Target, a nucleotidyltransferase from Mobiluncus (possibly a single domain of it): MQERLLRPLQEKPRETLKRNLDKVRAFLDCAHVTHPRVFGSVAQGEDRVDSDIDFLVVLPEGIGLMGKNRIREGLEDILGVPVDVVSDTPFTAGALDQARSEAVELGRIA

Starting binder, a 72-residue minibinder: SRYALMMALDRLFKDESKITEDNVVSIFKKYLPHLSEDILREYARRLIEGYRRKIKPFMDVFDELIEYARSQ

Modelled complex:
């Protein structure tokens, strides 16, 4: 009876990120990913239990398609929720205006 | 082959200055010559957007293209 009353509520991705922030930082640092930011619903406090976590980052030079996908998969493995990774590059400047305007530094999600 | 196409795309995408619709279509034409240029351009746009934006991971778009190419 008491165990049923103590069942956790389903966690939103923002809380999942906060809990795993040290692991996320360590992973990104080992992968040479810099300036990690979050945007979208998590950054705006509008995330739902089924929301993705959207990262805006600077990827190492020459990482390619497979390297970028490995970063995304590594974050998903840590967090257990869907993740998207967006590269902040000068070649996509106009396309990233919305993401940059929404972006919150990873350290400020806590 | 699918592997050869993926490796050619990966080499292209390692130099972001070379990531253009025309360059991706040129690679597609080498490996998927039976598909129309209009179809190849649409997939090229989707692959580049997936690489640079919040849209589905690149691998999902690539797998969709391969499945479509097999059906033709």
């Amino acid at each position: 009876m008491q165990e049923r009353l103590l069942r956790p509520l389903q966690e939103k991705p923002r809380e999942t990120l906060k809990r795993n922030l040290d692991k996320v930082r360590a992973f990104l640092d080992c992968a040479h990913v810099t300036h990690p930011r979050v945007f979208g619903s998590v950054a705006q406090g509008e995330d739902r239990v089924d929301s993705d976590i959207d990262f805006l980052v600077v990827l190492p030079e020459g990482i390619g398609l497979m390297g970028k996908n490995r970063i995304r998969e590594g974050l998903e493995d840590i967090l257990g929720v869907p993740v998207d990774v967006v590269s902040d590059t000068p070649f996509t400047a106009g396309a990233l205006d919305q993401a940059r305007s929404e972006a919150v530094e990873l350290g400020r999600i806590a | 082959s699918r592997y050869a196409l993926m490796m050619a795309l990966d080499r292209l995408f390692k130099d972001e200055s070379k990531i253009t619709e025309d360059n991706v279509v040129s690679i597609f034409k080498k490996y998927l010559p039976h598909l129309s240029e209009d179809i190849l351009r649409e997939y090229a746009r989707r692959l580049i957007e997936g690489y640079r934006r919040k849209i589905k991971p690149f691998m999902d778009v690539f797998d969709e293209l391969i499945e479509y190419a097999r059906s033709q």

The site on the target includes a loop, G62 to G64, and a helical stretch bearing L65, M66, K68, N69 and R72. With these come a strand, D84 to S87, the loop residue T89, and helical F91, T92, A95 and L96. All structures and binding effects here are computed from modelled interfaces, not measured. Each candidate makes one or more swaps in the running best, initially the starting binder, and is compared with it.

Is K14Q predicted to improve on the running best?

Prediction: No, a step backward. Binder K14, in helix 1, rests against target G62. Glutamine keeps that contact and also reaches target G64, so the contacts do not explain the loss. Lysine stays.

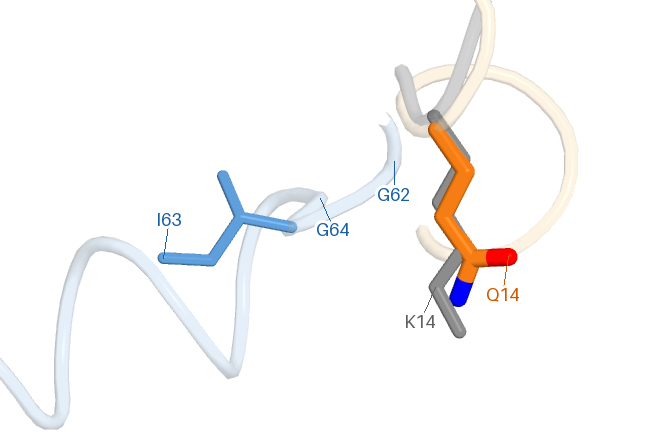
K14Q beside target G62, I63 and G64, with the old side chain gray, the new one orange and the target's residues blue. Throughout, dashed lines are the polar contacts of just the one model drawn; some don't hold up in repeat predictions, and the text doesn't count them.

How would you rate F28L/K54G for affinity: positive, negative or null?

Prediction: Strongly positive, most likely. Position 28, in binder helix 2, has no lasting target contact with either residue. In the loop after helix 3, binder K54 gives up a salt bridge to target D54, and glycine only grazes target K68 and D84 to V86. Meanwhile binder D10 and I55 gain packing on target L65, and binder K56 on target R72. A small, flexible residue may let this segment settle closer, though neither swap is tested alone. Both are carried forward.

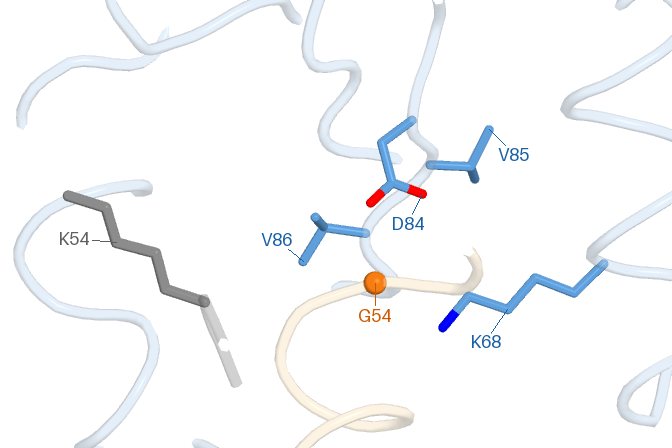
K54G near target K68, D84, V85 and V86, with the old binder laid onto the new pose.

Would R52M be a step backward for this binder?

Prediction: No, a step forward. Binder R52, in helix 3, lies against target F91 and T92. Methionine holds both and adds target A95, and its uncharged, flexible chain plausibly suits this largely nonpolar patch. Binder E16 also gains packing and a hydrogen bond at target T89, and binder I19 meets target F91. Binder Y51 loses its backbone hydrogen bond to target K68, and binder K56 its packing on target R72. M52 joins the running best.

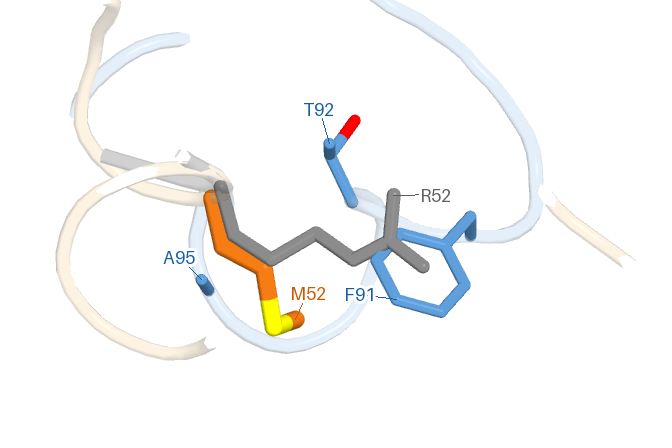
R52M with target F91, T92 and A95.

Does F13M improve on the running best?

Prediction: No, binding weakens. Either residue at this helix 1 position touches target L65. With methionine, however, binder I55 loses its packing on target L65 and its backbone-to-backbone hydrogen bond with target V85. The rigid ring may support the fit of the surrounding interface, so F13 stays.

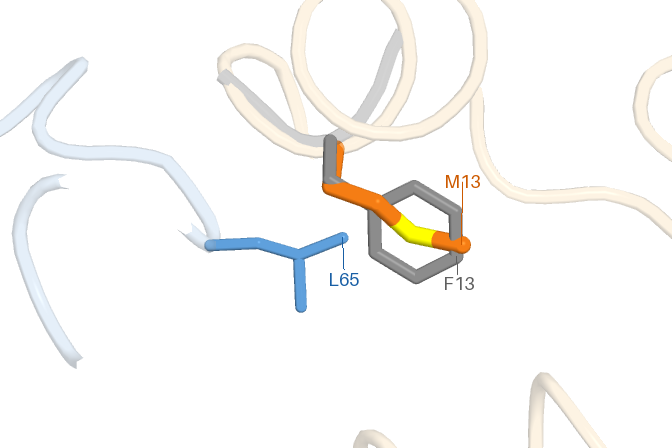
F13M with target L65.

Is Y3E/G50A positive, negative or null for affinity?

Prediction: Positive, most likely. Neither position, in binder helices 1 and 3 respectively, holds a steady contact with the target before or after. Alanine generally stabilizes a helix better than glycine, and glutamate suits a helix's first turn, so the gain may come from a steadier fold. Both swaps enter the running best, with the credit undivided.

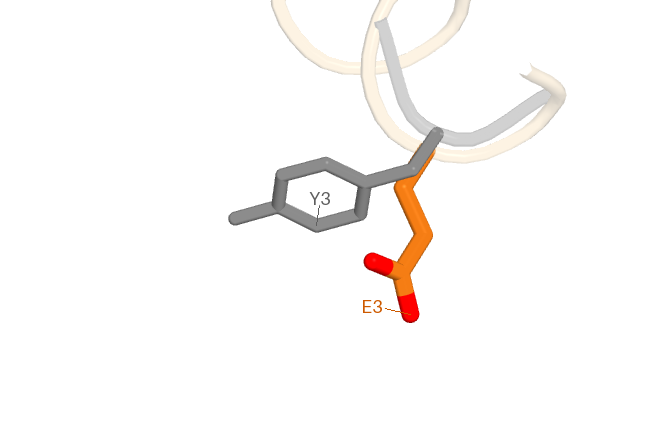
Y3E, with no target residue near enough to draw.

Would K14F/E16S set this binder back?

Prediction: Yes, binding worsens sharply. Phenylalanine at 14 touches target G62 just as lysine does. Serine in the binder's loop at 16 keeps target F91 but loses both the packing and the hydrogen bond at target T89, probably for lack of reach. Binder D10 gains contact with target L65, yet the pair is dropped.

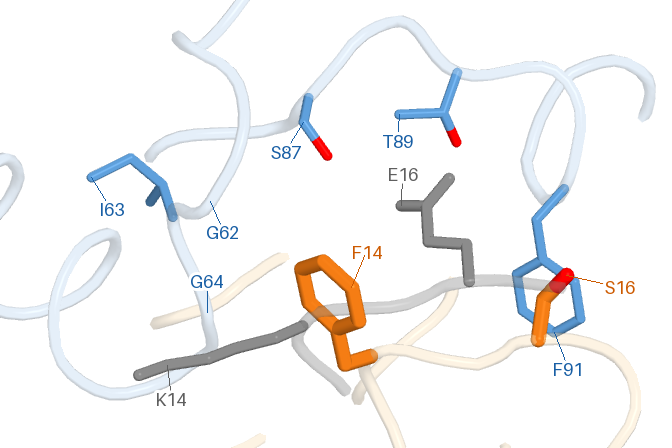
K14F/E16S with target G62, I63, G64, S87, T89 and F91.

Can you tell whether D10F/Y51W improves on the running best?

Prediction: No, it is a large step backward, with no reliably modelled complex. In the running best, binder D10 in helix 1 hydrogen bonds to the backbone of target L65 and M66, and binder Y51 in helix 3 lies against target L65 and F91. Phenylalanine cannot make those bonds, and tryptophan may be too bulky. Either could be responsible, and neither is kept.

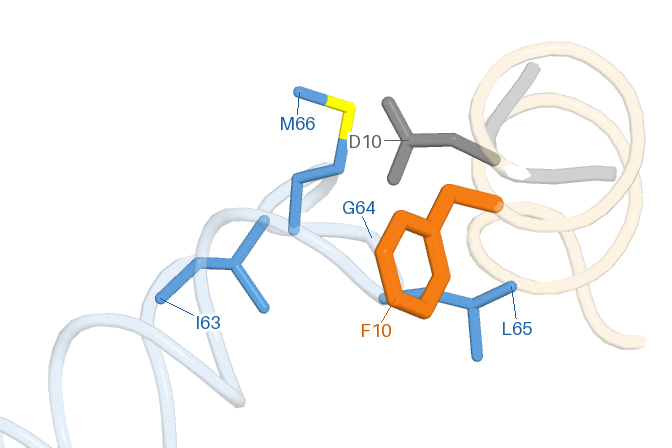
D10F laid onto the earlier design's pose, with target I63, G64, L65 and M66.

How would you rate L5A/K14I for affinity?

Prediction: Null, most likely. Position 5 in binder helix 1 has no regular target contact either way. Isoleucine at 14 keeps the contact with target G62, and binder D10 adds one with target G64. A positive charge at 14 therefore seems dispensable, at least in this pair. The running best is unchanged.

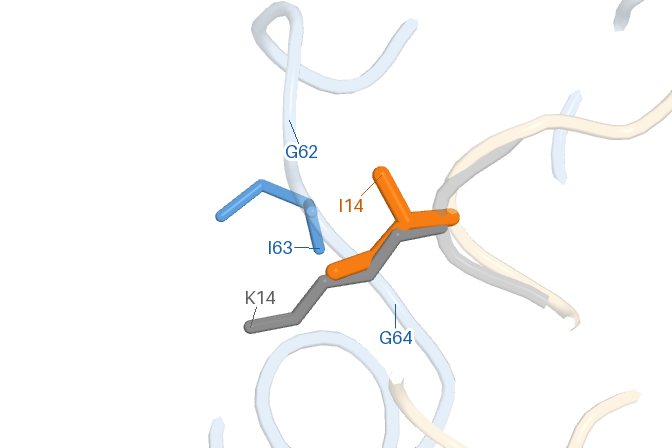
K14I with target G62, I63 and G64.

Would E16Y/R53F be a step backward?

Prediction: Yes, a large one. Tyrosine at 16 still touches target T89 but loses the hydrogen bond and the contact with target F91. Binder R53, in helix 3, only brushes target D84 and V86, whereas phenylalanine lies against target A95 and L96. Binder K56 gains a salt bridge to target D52, but binder M6 leaves target L65 and binder I55 leaves target V85. The new contacts apparently cannot repay the lost ones, and the pair is discarded.

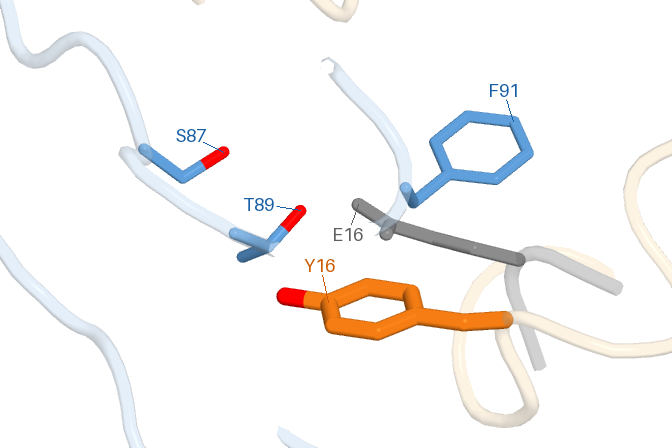
E16Y with target S87, T89 and F91.

Is E16Q/I19L an improvement on the running best?

Prediction: No, it is far worse. Glutamine is nearly glutamate's size, yet it keeps only target F91 and lets go of target T89, hinting that the carboxylate matters as well as length. Leucine at binder loop position 19 also loses isoleucine's contact with target F91, so the blame cannot be assigned. Binder K14 gains target G64, but neither swap stays.

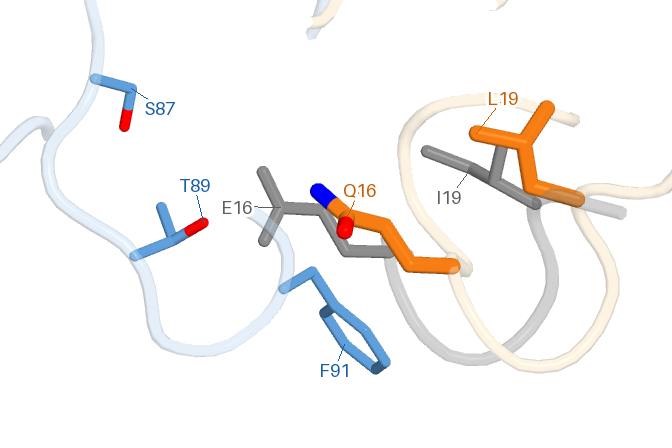
E16Q/I19L with target S87, T89 and F91.

Would you call F13Y/E16D positive, negative or null for affinity?

Prediction: Negative, most likely. Tyrosine at 13 preserves the packing on target L65. Aspartate at 16 retains the charge and the contact with target F91 but, being one carbon shorter, no longer engages target T89. Charge without reach seems insufficient, though the tyrosine may contribute. The pair is set aside.

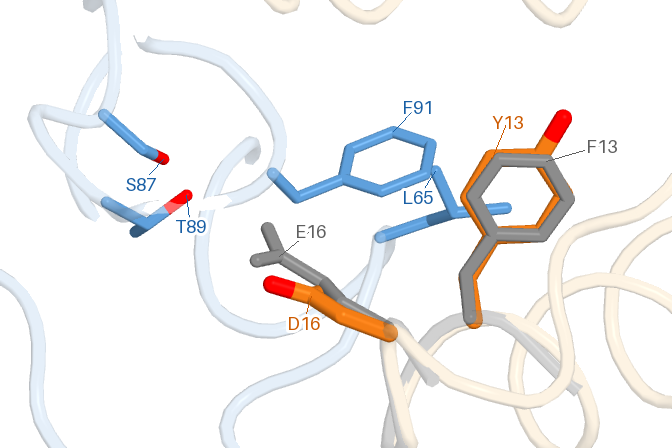
F13Y/E16D with target L65, S87, T89 and F91.

Would G54I set this binder back?

Prediction: Yes, severely, and no dependable pose emerges. Binder G54 skims the target strand from D84 to V86, and its neighbor, binder I55, hydrogen bonds to that strand. A branched side chain may crowd this approach or forbid a backbone shape open to glycine. That also fits the earlier gain when lysine was removed. G54 stays.

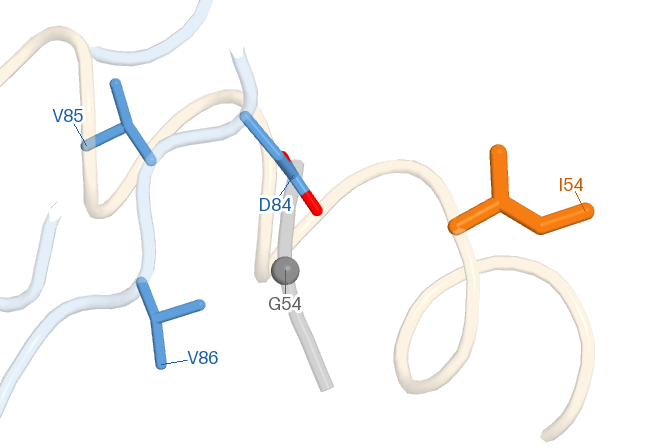
G54I laid onto the earlier design's pose, with target D84, V85 and V86.

Does E16A improve on the running best?

Prediction: No, it is a large step backward. Alanine still touches target F91, and binder K14 picks up target G64, but the hydrogen bond and packing at target T89 disappear. This single swap isolates position 16 and is the clearest sign that its hold on target T89 matters. E16 is retained.

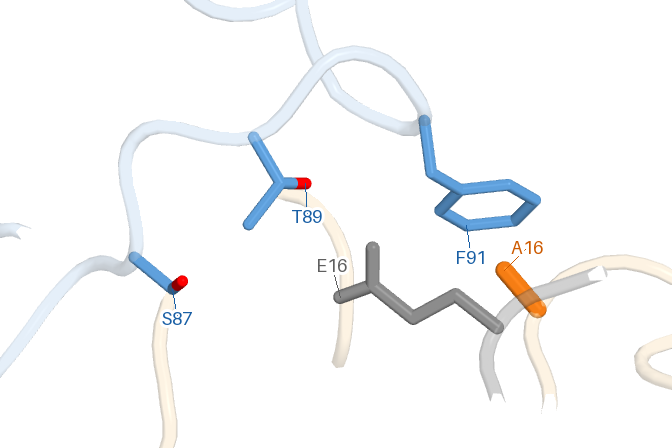
E16A with target S87, T89 and F91.

How would you rate I48L/R53F for affinity?

Prediction: Negative, most likely. In binder helix 3, leucine at 48 loses isoleucine's faint contact with target F91. Phenylalanine at 53 this time only brushes target D84 and V86, as arginine does. Such small contact changes leave the loss unexplained, and neither swap is kept.

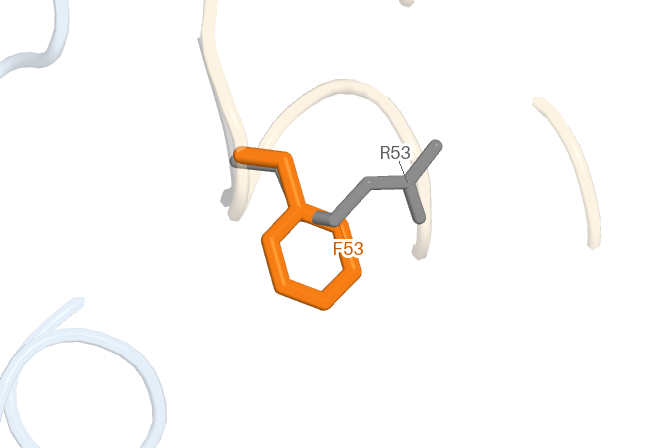
R53F, with no target residue near enough to draw.

Would F13Y/Y51K be a step backward for this binder?

Prediction: Yes, binding worsens greatly. Tyrosine at 13 again holds target L65. Lysine at 51 gives up the ring's packing on target L65 and F91 and sits near target K68, where the like charges probably repel. Binder E16 loses target T89, binder K14 shifts from target G62 to G64, and binder M7 meets target M66. Lysine is the likelier cause, though it is not isolated. The pair is dropped.

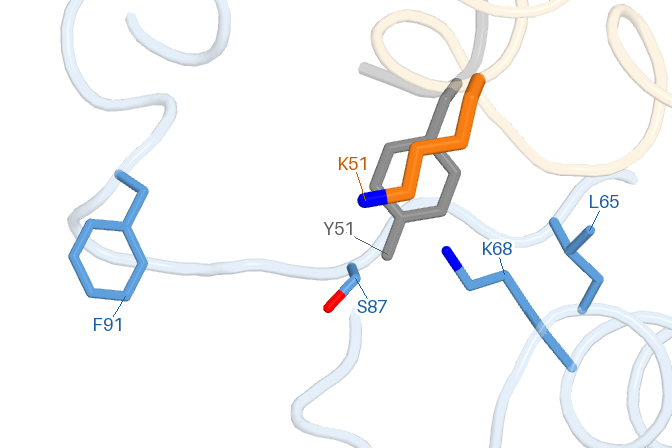
Y51K with target L65, K68, S87 and F91.

Is K14D/E16D an improvement on the running best?

Prediction: No, a long step backward. Aspartate at 14 still touches target G62, and binder D10 gains target G64 and L65. Aspartate at 16 once more keeps target F91 and misses target T89. The loss exceeds that of F13Y/E16D, so charge reversal at 14 may add a cost of its own. Neither swap stays.

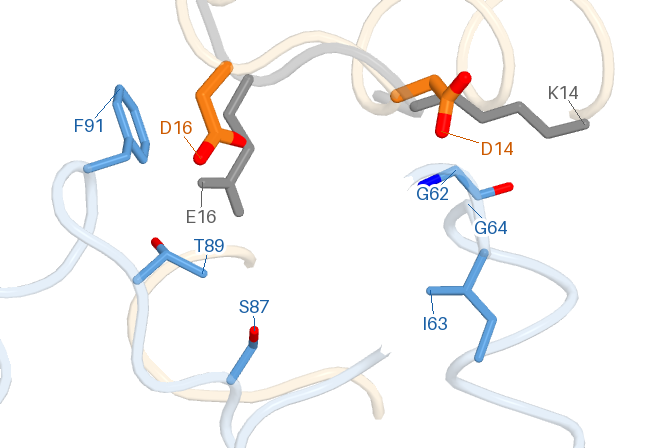
K14D/E16D with target G62, I63, G64, S87, T89 and F91.

Is L9V/I55R positive, negative or null for affinity?

Prediction: Strongly negative, most likely, with no trustworthy pose. Binder L9, in helix 1, only grazes target L65. Binder I55, in helix 4, nestles among target L65, K68, N69, R72 and V85 and makes backbone hydrogen bonds with target D84 and V85. Arginine would bring a long, positive side chain into a snug spot beside target K68 and R72. That is the more obvious suspect, although valine could also weaken helix 1. Both are discarded.

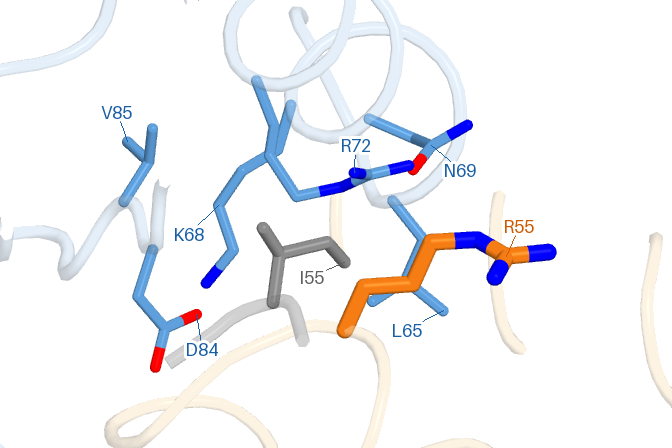
I55R with target L65, K68, N69, R72, D84 and V85.

Would D10Y set this binder back?

Prediction: Yes, by a wide margin, and the complex cannot be modelled with confidence. Binder D10 packs against target M66 and bonds to the backbone of target L65 and M66. Backbone NH groups at the start of a helix welcome a small carboxylate, a role that an aromatic ring probably cannot fill. This agrees with D10F/Y51W, and D10 stays.

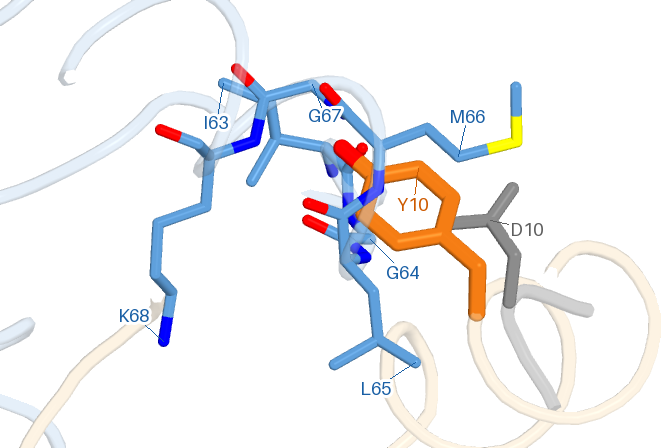
D10Y laid onto the earlier design's pose, with target I63, G64, L65, M66, G67 and K68.

Does M52T/F58K improve on the running best?

Prediction: No, it falls far behind, without a credible pose. In the running best, binder M52 covers target F91 and T92, and binder F58 in helix 4 leans on target L65. Threonine is shorter and more polar, and lysine puts a charge where a ring meets a leucine. Either could undo the nonpolar packing, and neither is kept.

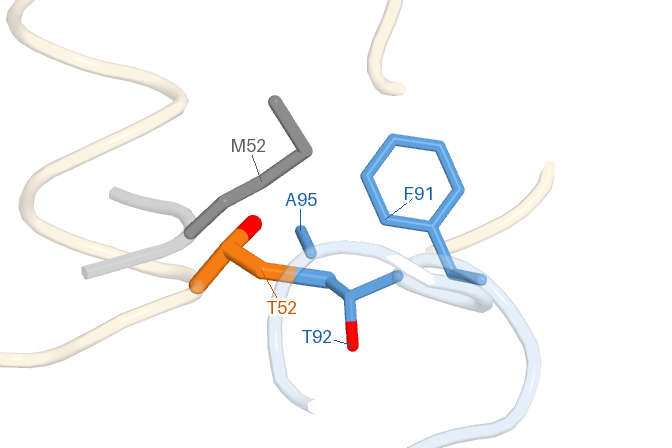
M52T with target F91, T92 and A95.

The best design overall carries Y3E/F28L/G50A/R52M/K54G. Its interface is modelled with confidence, and it is predicted to bind far better than the starting binder.

Final binder: SREALMMALDRLFKDESKITEDNVVSILKKYLPHLSEDILREYARRLIEAYMRGIKPFMDVFDELIEYARSQ

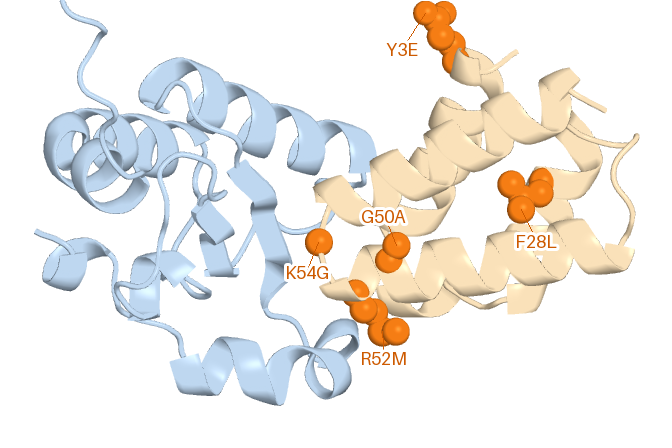
The whole final complex, with the target pale blue, the binder pale orange and the side chains that differ from the start as orange spheres.

The predictions favor a binder that covers two nonpolar patches on this target. Binder M6, F13, Y51, I55 and F58 surround target L65, while binder I19, Y51 and M52 meet target F91. Position 13 prefers phenylalanine to methionine, and position 52 prefers methionine to arginine. Support for the other side chains in these patches comes from contacts and paired swaps, so it is less direct.

The predictions also favor precisely placed polar groups: aspartate at binder position 10 for the backbone of target L65 and M66, and glutamate at 16 for target T89. Every replacement tried at 16 loses that hydrogen bond and belongs to a candidate with weaker predicted binding. Glycine at binder position 54 appears to let I55 and K56 bond through their backbones to the target strand at D84 and V85. Lysine, or perhaps isoleucine, serves at binder position 14, and helix-friendly residues away from the interface may help.

The changes to avoid, on these predictions, are an aromatic ring at binder position 10, bulk at 54, glutamine at 14, and probably positive charge at 51 or 55, near target K68 and R72. Extra contacts elsewhere do not make up for a lost anchor in any of these candidates.